Researcher: Which surface of the target does the binder cover?

Modeller: A patch of beta strands and connecting loops, mixing hydrophobic and charged side chains, on the urease accessory protein UreE from Hyphomicrobiales.

Researcher: This is the target sequence: MTGRLSLAHDGRHLRRKAVELTDGSRIFLDLPQAVVLRSGDALVLEDGALVLVEAANEALYEITASSPKALSELAWHIGNRHLPAEIALKRILILRDHVIKTMLEGLGAQVTEILAPFNPLRGAYSGQVGDHGHHPVHDHSDSHGHSHEHKHEHKHKHEHEHEHEHEHEHERSR

And this is the starting design, a 63-residue minibinder: GKRVPAILPLGPFYDYAREELGFSPAEALEIRAELLREIGARLDVSDEEKYRRVRAAAARARQ

Here is the predicted structure of the unmutated complex.
């Protein structure tokens, strides 16, 4: 008998973890290596039962631009802030964040709210997690739900416009 | 609870429904769910037969 597992993008990179099926029951992944679950994969339970994996709809912004070059520039700004993004020829998907939306609209983007599966592009070194990129300098443990990716400590706006090259990734009014 | 020691990487059959047959994500998942119900519970079904069953499910969905 087949169950269903619906997970958002940040819940699909798993190795050993209890997860809840759509009916509320729980199962325990006990895999020899971490894997990224994709829509369409199936989990094989000890008793031979199967669980269908699907990517859950997530609250996203769909970002479009007036030209391919404009879209590419938007992608660069998004990547520069280390935001997870799904990249395609005609649009980019990101998680909703109104400060980021304001920044992108200031750069000319069209931003639409959608609910859709999210498959962000992994960085070139994603196979070596924890070595570069969002290096959690504060937490050398693998505990979760701590301060993962928020770097908005002491990000105060400076006056606008006088340009202040603080890579504080704290987008606000603009 | 129940343990999951293994994964069937059936993404290629989902991708086939999406990319080659043109179904939406939701439809491709349904086609894959039907495949699993009918033949995927046992692992002695060849990939060739799995693709054939996906095509059959797709033909039904397109009627």
């Amino acid at each position: 008998m087949t169950g269903r597992l619906s997970l958002a993008h940040d819940g699909r990179h798993l190795r050993r973890k209890a997860v809840e099926l759509t009916d509320g029951s729980r199962i325990f992944l006990d895999l020899p290596q971490a894997v990224v679950l994709r829509s369409g994969d199936a989990l094989v339970l000890e008793d031979g039962a199967l669980v269908l994996v699907e990517a859950a709809n997530e609250a996203l912004y769909e970002i479009t631009a007036s030209s391919p070059k404009a879209l590419s520039e938007l992608a660069w700004h998004i990547g520069n802030r280390h935001l997870p993004a799904e990249i395609a020829l005609k649009r980019i998907l990101i998680l909703r964040d109104h400060v980021i939306k304001t920044m992108l609209e200031g750069l000319g983007a069209q931003v639409t709210e959608i609910l859709a599966p999210f498959n962000p592009l992994r960085g070139a070194y994603s196979g070596q997690v924890g070595d570069h990129g969002h290096h959690p300098v504060h937490d050398h443990s693998d505990s979760h739900g701590h301060s993962h990716e928020h770097k908005h400590e002491h990000k105060h706006k400076h006056e606008h416009e006088h340009e202040h090259e603080h890579e504080h990734e704290h987008e606000r009014s603009r | 609870g129940k343990r999951v020691p293994a994964i069937l990487p059936l993404g290629p059959f989902y991708d086939y429904a999406r990319e080659e047959l043109g179904f939406s994500p939701a439809e491709a998942l349904e086609i894959r769910a039907e495949l699993l119900r009918e033949i995927g519970a046992r692992l002695d079904v060849s990939d060739e037969e799995k693709y054939r069953r996906v095509r059959a499910a797709a033909a039904r969905a397109r009627q």

Modeller: The binder lays its N-terminal loop and a short strand along the patch, with two helices alongside. All structures and effects here come from comparing computed models, and none is measured.

Researcher: In the first trial, does the binder lose or gain affinity with R3K and L8F?

Modeller: It is predicted to lose affinity. The binder's R3, in the N-terminal loop, rests against target F28 and E46, while its strand residue L8 lies on target A42 and V44. The variant has no reliable pose, so I can only suggest that phenylalanine is too bulky there. The starting design remains the working design.

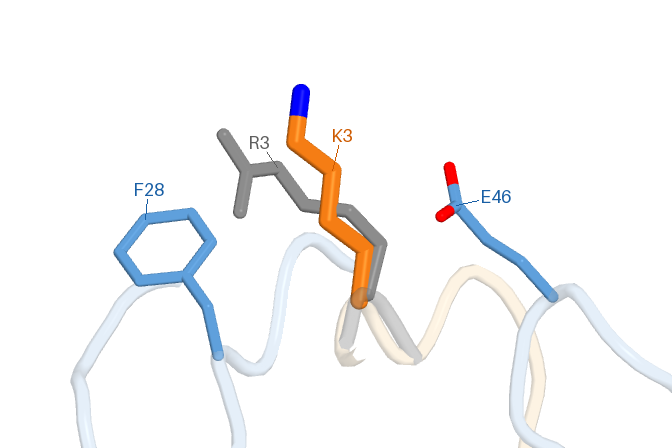
R3K beside target F28 and E46, with the old side chain gray, the new one orange and target residues blue. The close-ups each come from a single predicted structure, whose polar contacts are dashed; the description keeps to bonds found in a majority of the models.

Researcher: True or false: K2V with A6I weakens binding.

Modeller: True, predicted binding is weaker. The binder's K2 and A6 make backbone hydrogen bonds to target F28 and V44 respectively. Branched side chains may crowd this close pairing, but the variant's placement is too uncertain to tell. Neither change is kept.

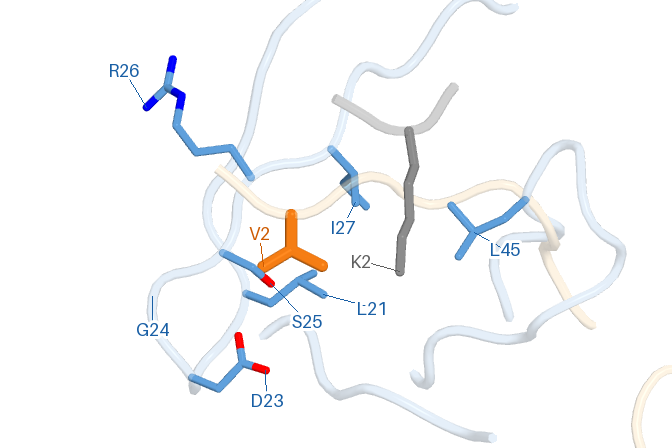
K2V laid onto the earlier pose, near target R26, I27 and L45.

Researcher: How do K2R and G11S alter the interaction?

Modeller: The modelled interaction is enhanced. R2 keeps the lysine's contacts and adds a salt bridge to target D47. In the first helix, S11 retains glycine's backbone bond to target D41, adds a second hydrogen bond to it and touches target R38. Either could help by engaging these acidic loops, and both enter the working design.

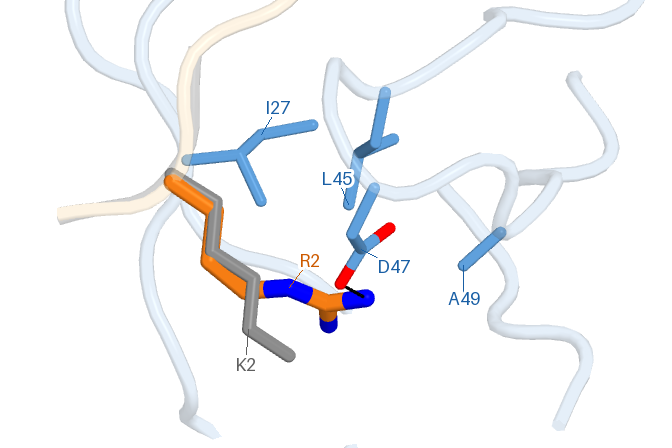
K2R near target I27, L45 and D47.

Researcher: Could V4F with L36V boost binding?

Modeller: Yes, a large boost is predicted. The binder's V4 sits among target I27, L29, L43 and L45, whereas F4 leaves that hydrophobic cluster for target D30, and its neighbour R3 takes over the backbone bonds to target F28 and D30. In the second helix, position 36 moves from target L50 to L52. These exchanges don't readily explain so large a gain. Both changes carry forward.

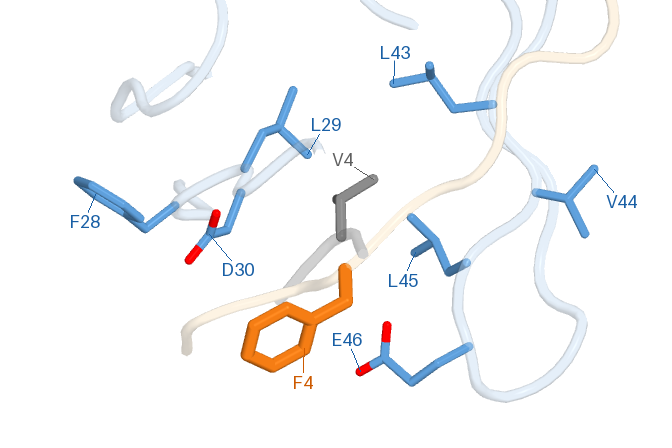
V4F near target L29, D30, L43 and L45.

Researcher: Is affinity lost or gained with I7M and L29K?

Modeller: Much is lost in the prediction, and the binder shifts. On the strand, M7 still reaches target V35 and L37, as isoleucine does. In the second helix, the binder's L29 leans on target E54, but lysine finds no lasting partner despite the opposite charge. We keep the working design.

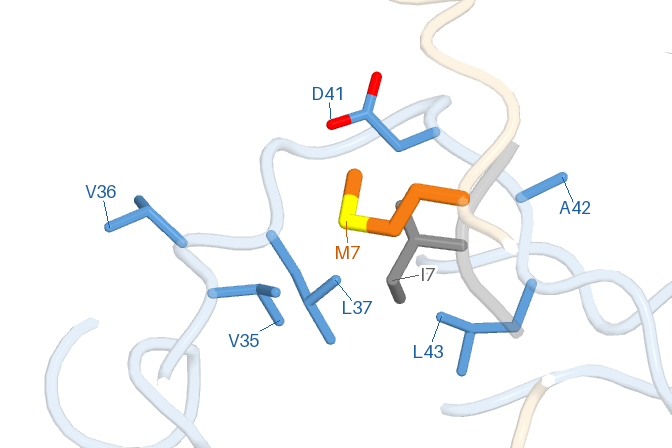
I7M near target V35, L37 and D41, with the old binder laid onto the new pose.

Researcher: True or false: P5I and L10H make a weaker binder.

Modeller: True, it is expected to be far weaker. The binder's P5 nestles against target L29, L31 and L43, and the backbone of its L10, in the first helix, bonds to target D41. Losing proline's rigidity may loosen the loop, though no dependable pose emerges to show it. Both are dropped.

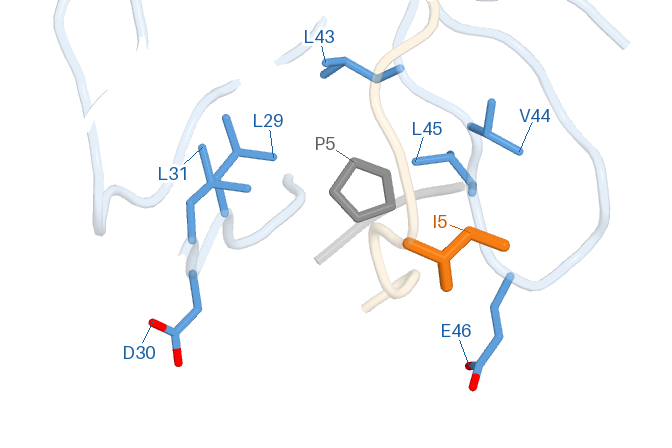
P5I near target L29, L31 and L43.

Researcher: What do R3Q and P5E do to the interaction?

Modeller: They leave it about the same in the model. Q3 gives up arginine's salt bridges to target E46 and D47, and E5 trades proline's hydrophobic contacts for a backbone bond to target V44. The binder's R2 picks up target D47, so the loop seems able to compensate by rearranging. The working design stands.

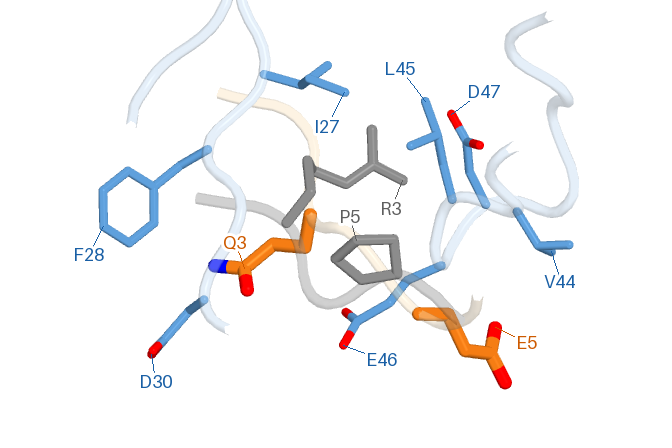
R3Q and P5E near target V44, E46 and D47.

Researcher: Could R3E with R32P strengthen binding?

Modeller: No, predicted binding falls sharply. E3 holds no steady contact, plausibly repelled by the acidic target E46 and D47 that pair with arginine. The binder's R32 bonds to the backbone of target G40, D41 and V53; proline only touches G40 and may distort the second helix. Neither is adopted.

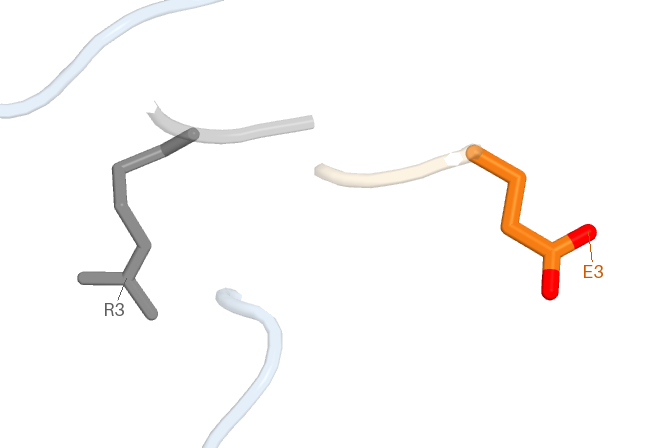
R3E with the old binder laid onto the new pose and no target residue close enough to draw.

Researcher: Do I7Q and S11R lower or raise affinity?

Modeller: They lower predicted affinity greatly. The binder's I7 covers target V35 and L37, a greasy spot for a polar amide. Its S11 bonds to target D41 beside R38, where arginine could bring crowding and like-charge repulsion. Without a trustworthy pose these are inferences, and the pair is discarded.

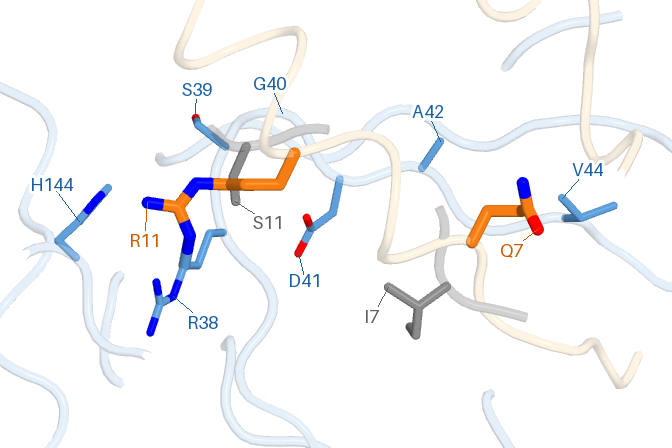
S11R and I7Q near target R38, D41 and A42.

Researcher: True or false: R3K together with I7M weakens binding.

Modeller: True, the model makes it weaker. M7 keeps target V35 and L37 and adds L43, but K3 loses all of arginine's steady contacts, including those with target E46 and D47. Positive charge alone apparently doesn't secure this arrangement of the loop. The working design is unchanged.

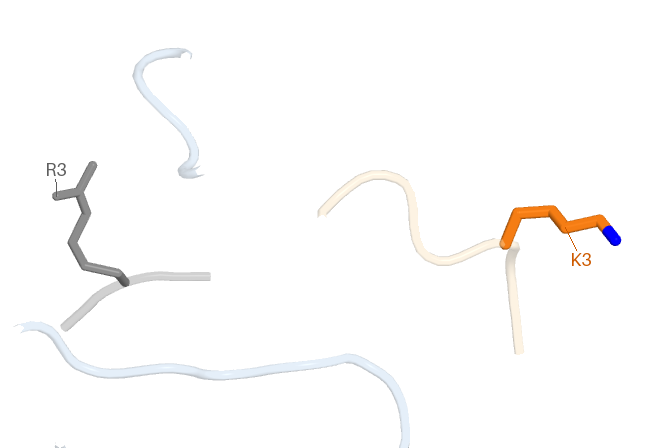
R3K with the old binder laid onto the new pose and no target residue within drawing range.

Researcher: How does the interaction respond to L10R and Y14F?

Modeller: It is predicted to be greatly diminished. Both sit in the first helix, where L10 bonds through its backbone to target D41 and Y14 lies over target S39 and G40. The variant can't be placed with confidence, so the added charge and the missing hydroxyl both remain suspects. We keep neither.

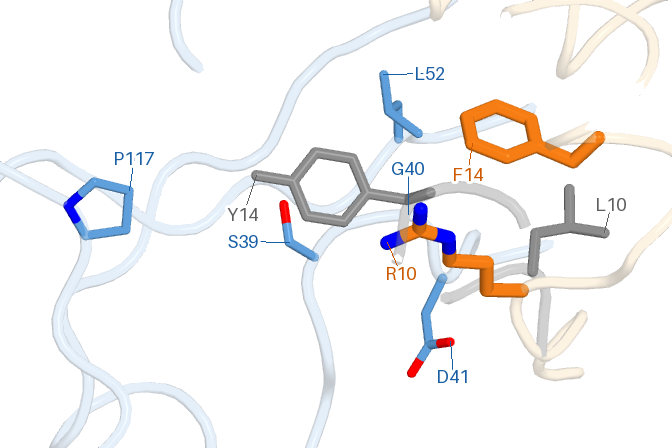
L10R and Y14F near target S39, G40 and D41.

Researcher: Could R3A with F4L improve binding?

Modeller: No, predicted binding stays about level. A3 touches only target E46, while L4 stays on target D30 and adds P32. As with glutamine, the salt bridges from position 3 look dispensable in some combinations. The working design stays.

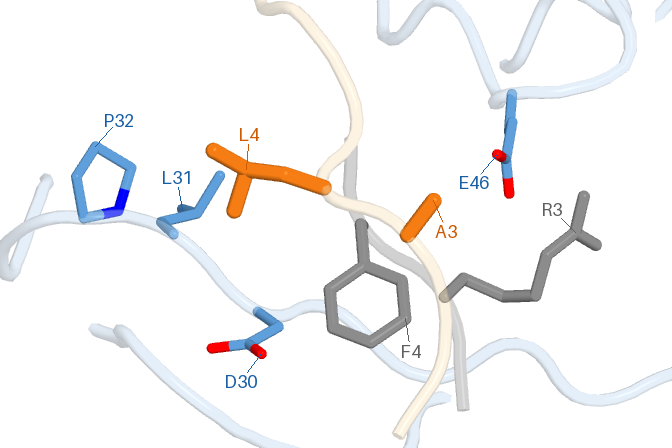
R3A and F4L near target D30, P32 and E46, with the old binder laid onto the new pose.

Researcher: And is affinity lost or gained with R3K and Y14L?

Modeller: A large loss is predicted. K3 keeps the backbone bonds to target F28 and D30 but forms no salt bridges. L14 loses tyrosine's hold on target S39 and G40, perhaps because a flat ring suits that loop better. Both are set aside.

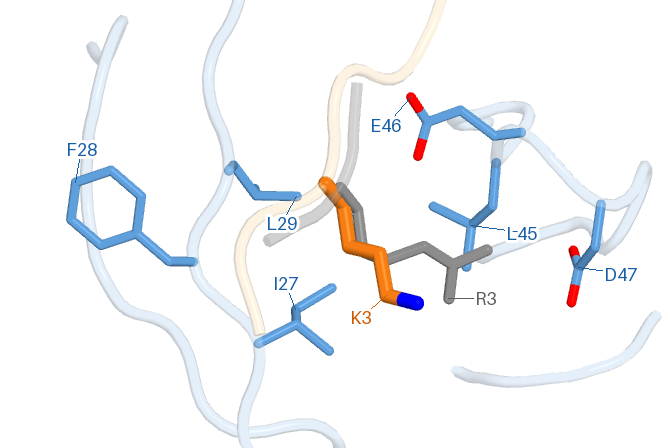
R3K near target I27, F28, E46 and D47.

Researcher: True or false: I7L and V36M reduce binding.

Modeller: True, and by a lot in the model. L7 keeps target V35 but trades L37 for D41, while M36 reaches target L50 as well as L52. The binder's R3 also loses its backbone bonds to target F28 and D30. Side-chain shape may therefore matter as much as hydrophobicity. The pair is not kept.

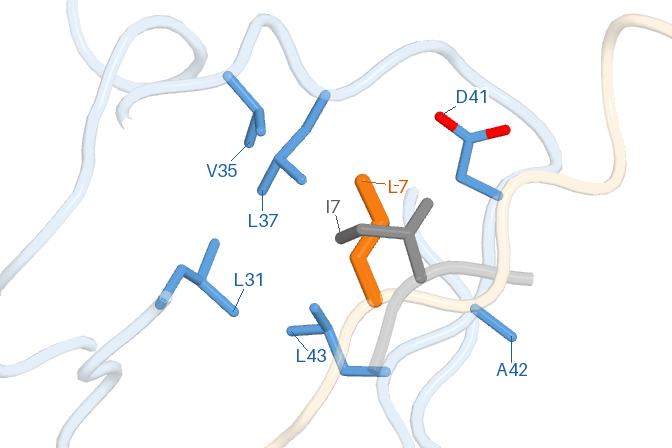
I7L near target V35, L37 and D41.

Researcher: What effect do R3D and L10I have on the interaction?

Modeller: The computed interaction is much diminished. I10 preserves the backbone bond to target D41, but D3 has none of arginine's lasting contacts. That echoes glutamate and fits repulsion from target E46 and D47, although isoleucine may contribute. The working design holds.

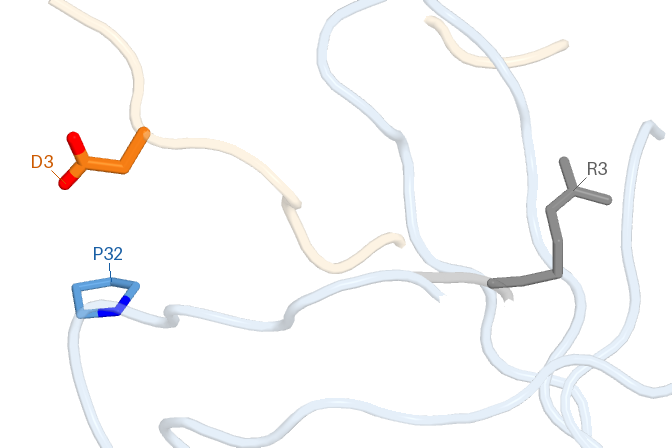
R3D near target P32, with the old binder laid onto the new pose.

Researcher: Could F4V with R32A boost binding?

Modeller: Yes, it is predicted to. V4 returns to target I27, L29, L43 and L45 and regains its backbone bonds to target F28 and D30, while the binder's R2 again pairs with target D47. A32 gives up arginine's hydrogen bonds and only grazes target G40 and L52. Refilling the hydrophobic cluster may outweigh that, but the changes aren't separated. Both join the working design.

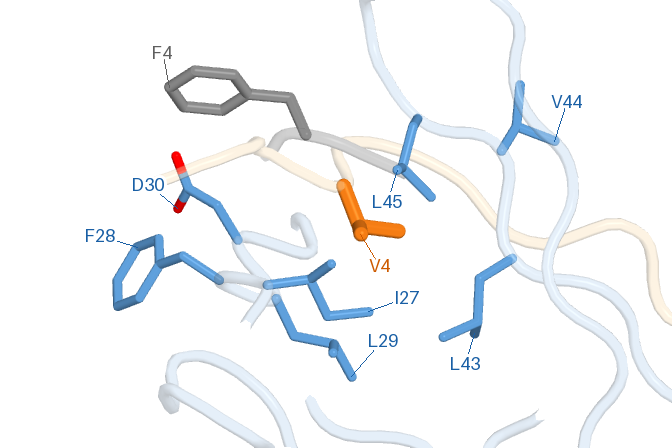
F4V among target I27, L29, L43 and L45.

Researcher: Does affinity fall or rise with L10F and L29I?

Modeller: Neither, according to the prediction. F10 keeps the backbone bond to target D41. The binder's I29 touches target L52 and E54, as leucine does, and adds S39. The main contacts survive, which fits a level outcome, and the working design stays as it is.

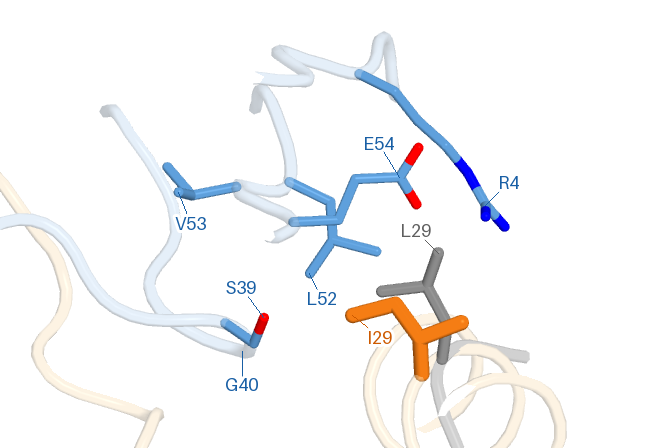
L29I near target S39, L52 and E54.

Researcher: True or false: L8V with L10I makes binding weaker.

Modeller: True, it is predicted to be much weaker. V8 keeps the backbone bond to target A42 but no longer packs against A42 and V44, probably because it is too short. I10 still bonds to target D41 and adds G40, though its branching near the backbone may suit the helix poorly. Neither carries forward.

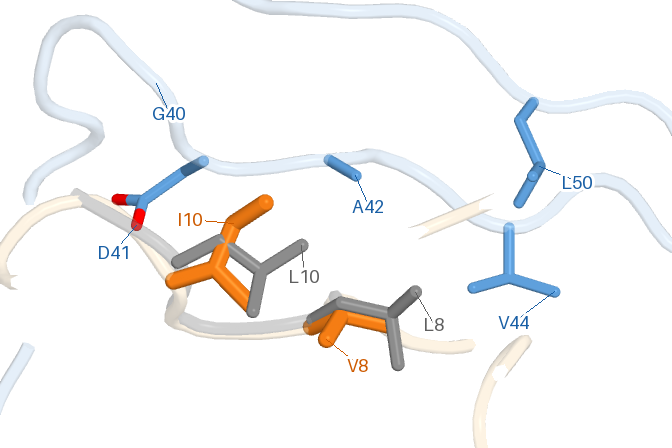
L8V and L10I near target D41, A42 and V44.

Researcher: How do V4F and P9N alter the interaction?

Modeller: The modelled interaction is diminished. F4 again leaves the hydrophobic cluster, settling on target D30, L31 and P32 without valine's backbone bonds. Just after the strand, position 9 only brushes target D41 as either residue. Since V4F also features in an earlier gain, its effect may depend on the accompanying changes. The pair is dropped.

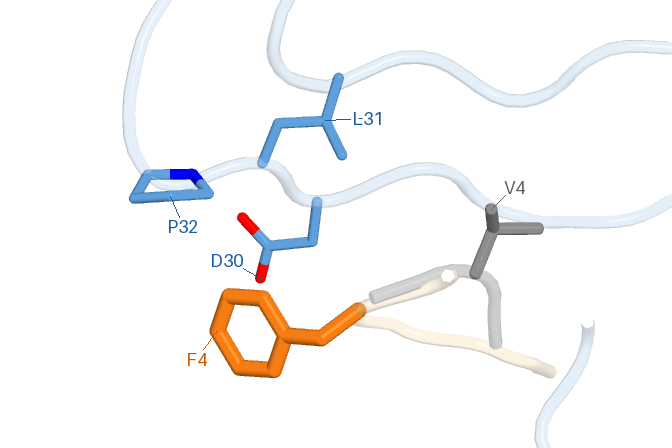
V4F near target D30, L31 and P32, with the old binder laid onto the new pose.

Researcher: Which design comes out best overall?

Modeller: The one from the F4V and R32A trial, which differs from the start by K2R, G11S, R32A and L36V. It is predicted to bind far better, with a confidently modelled interface: GRRVPAILPLSPFYDYAREELGFSPAEALEIAAELVREIGARLDVSDEEKYRRVRAAAARARQ

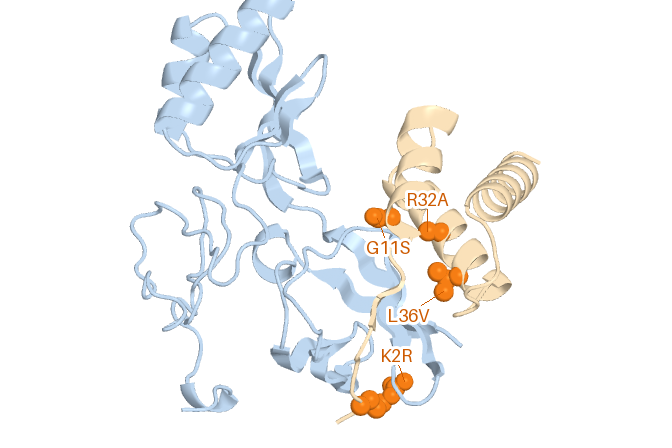
The final complex, with the target pale blue, the binder pale orange and side chains that differ from the start as orange spheres.

Researcher: So what does this target want from a binder?

Modeller: The predictions favor an extended segment, binder positions 2 to 8, whose backbone pairs with target F28, D30, E46, V44 and A42. Along it they favor valine at 4 in the hydrophobic cluster, isoleucine at 7 against target L31 and L37, and leucine at 8 over target A42 and V44. Arginines at 2 and 3 suit the target's acidic loops, though 3 can be neutral in some combinations.

In the helices, they favor serine at 11 for target D41, tyrosine at 14 over target S39 and G40, leucine or isoleucine at 29 against target L52, and compact side chains at 32 and 36. They weigh against acids or lysine at 3, replacing 7, 8 or 14, arginine at 10 or 11, and proline at 32. Every trial pairs two changes, so these preferences for single positions remain inferences.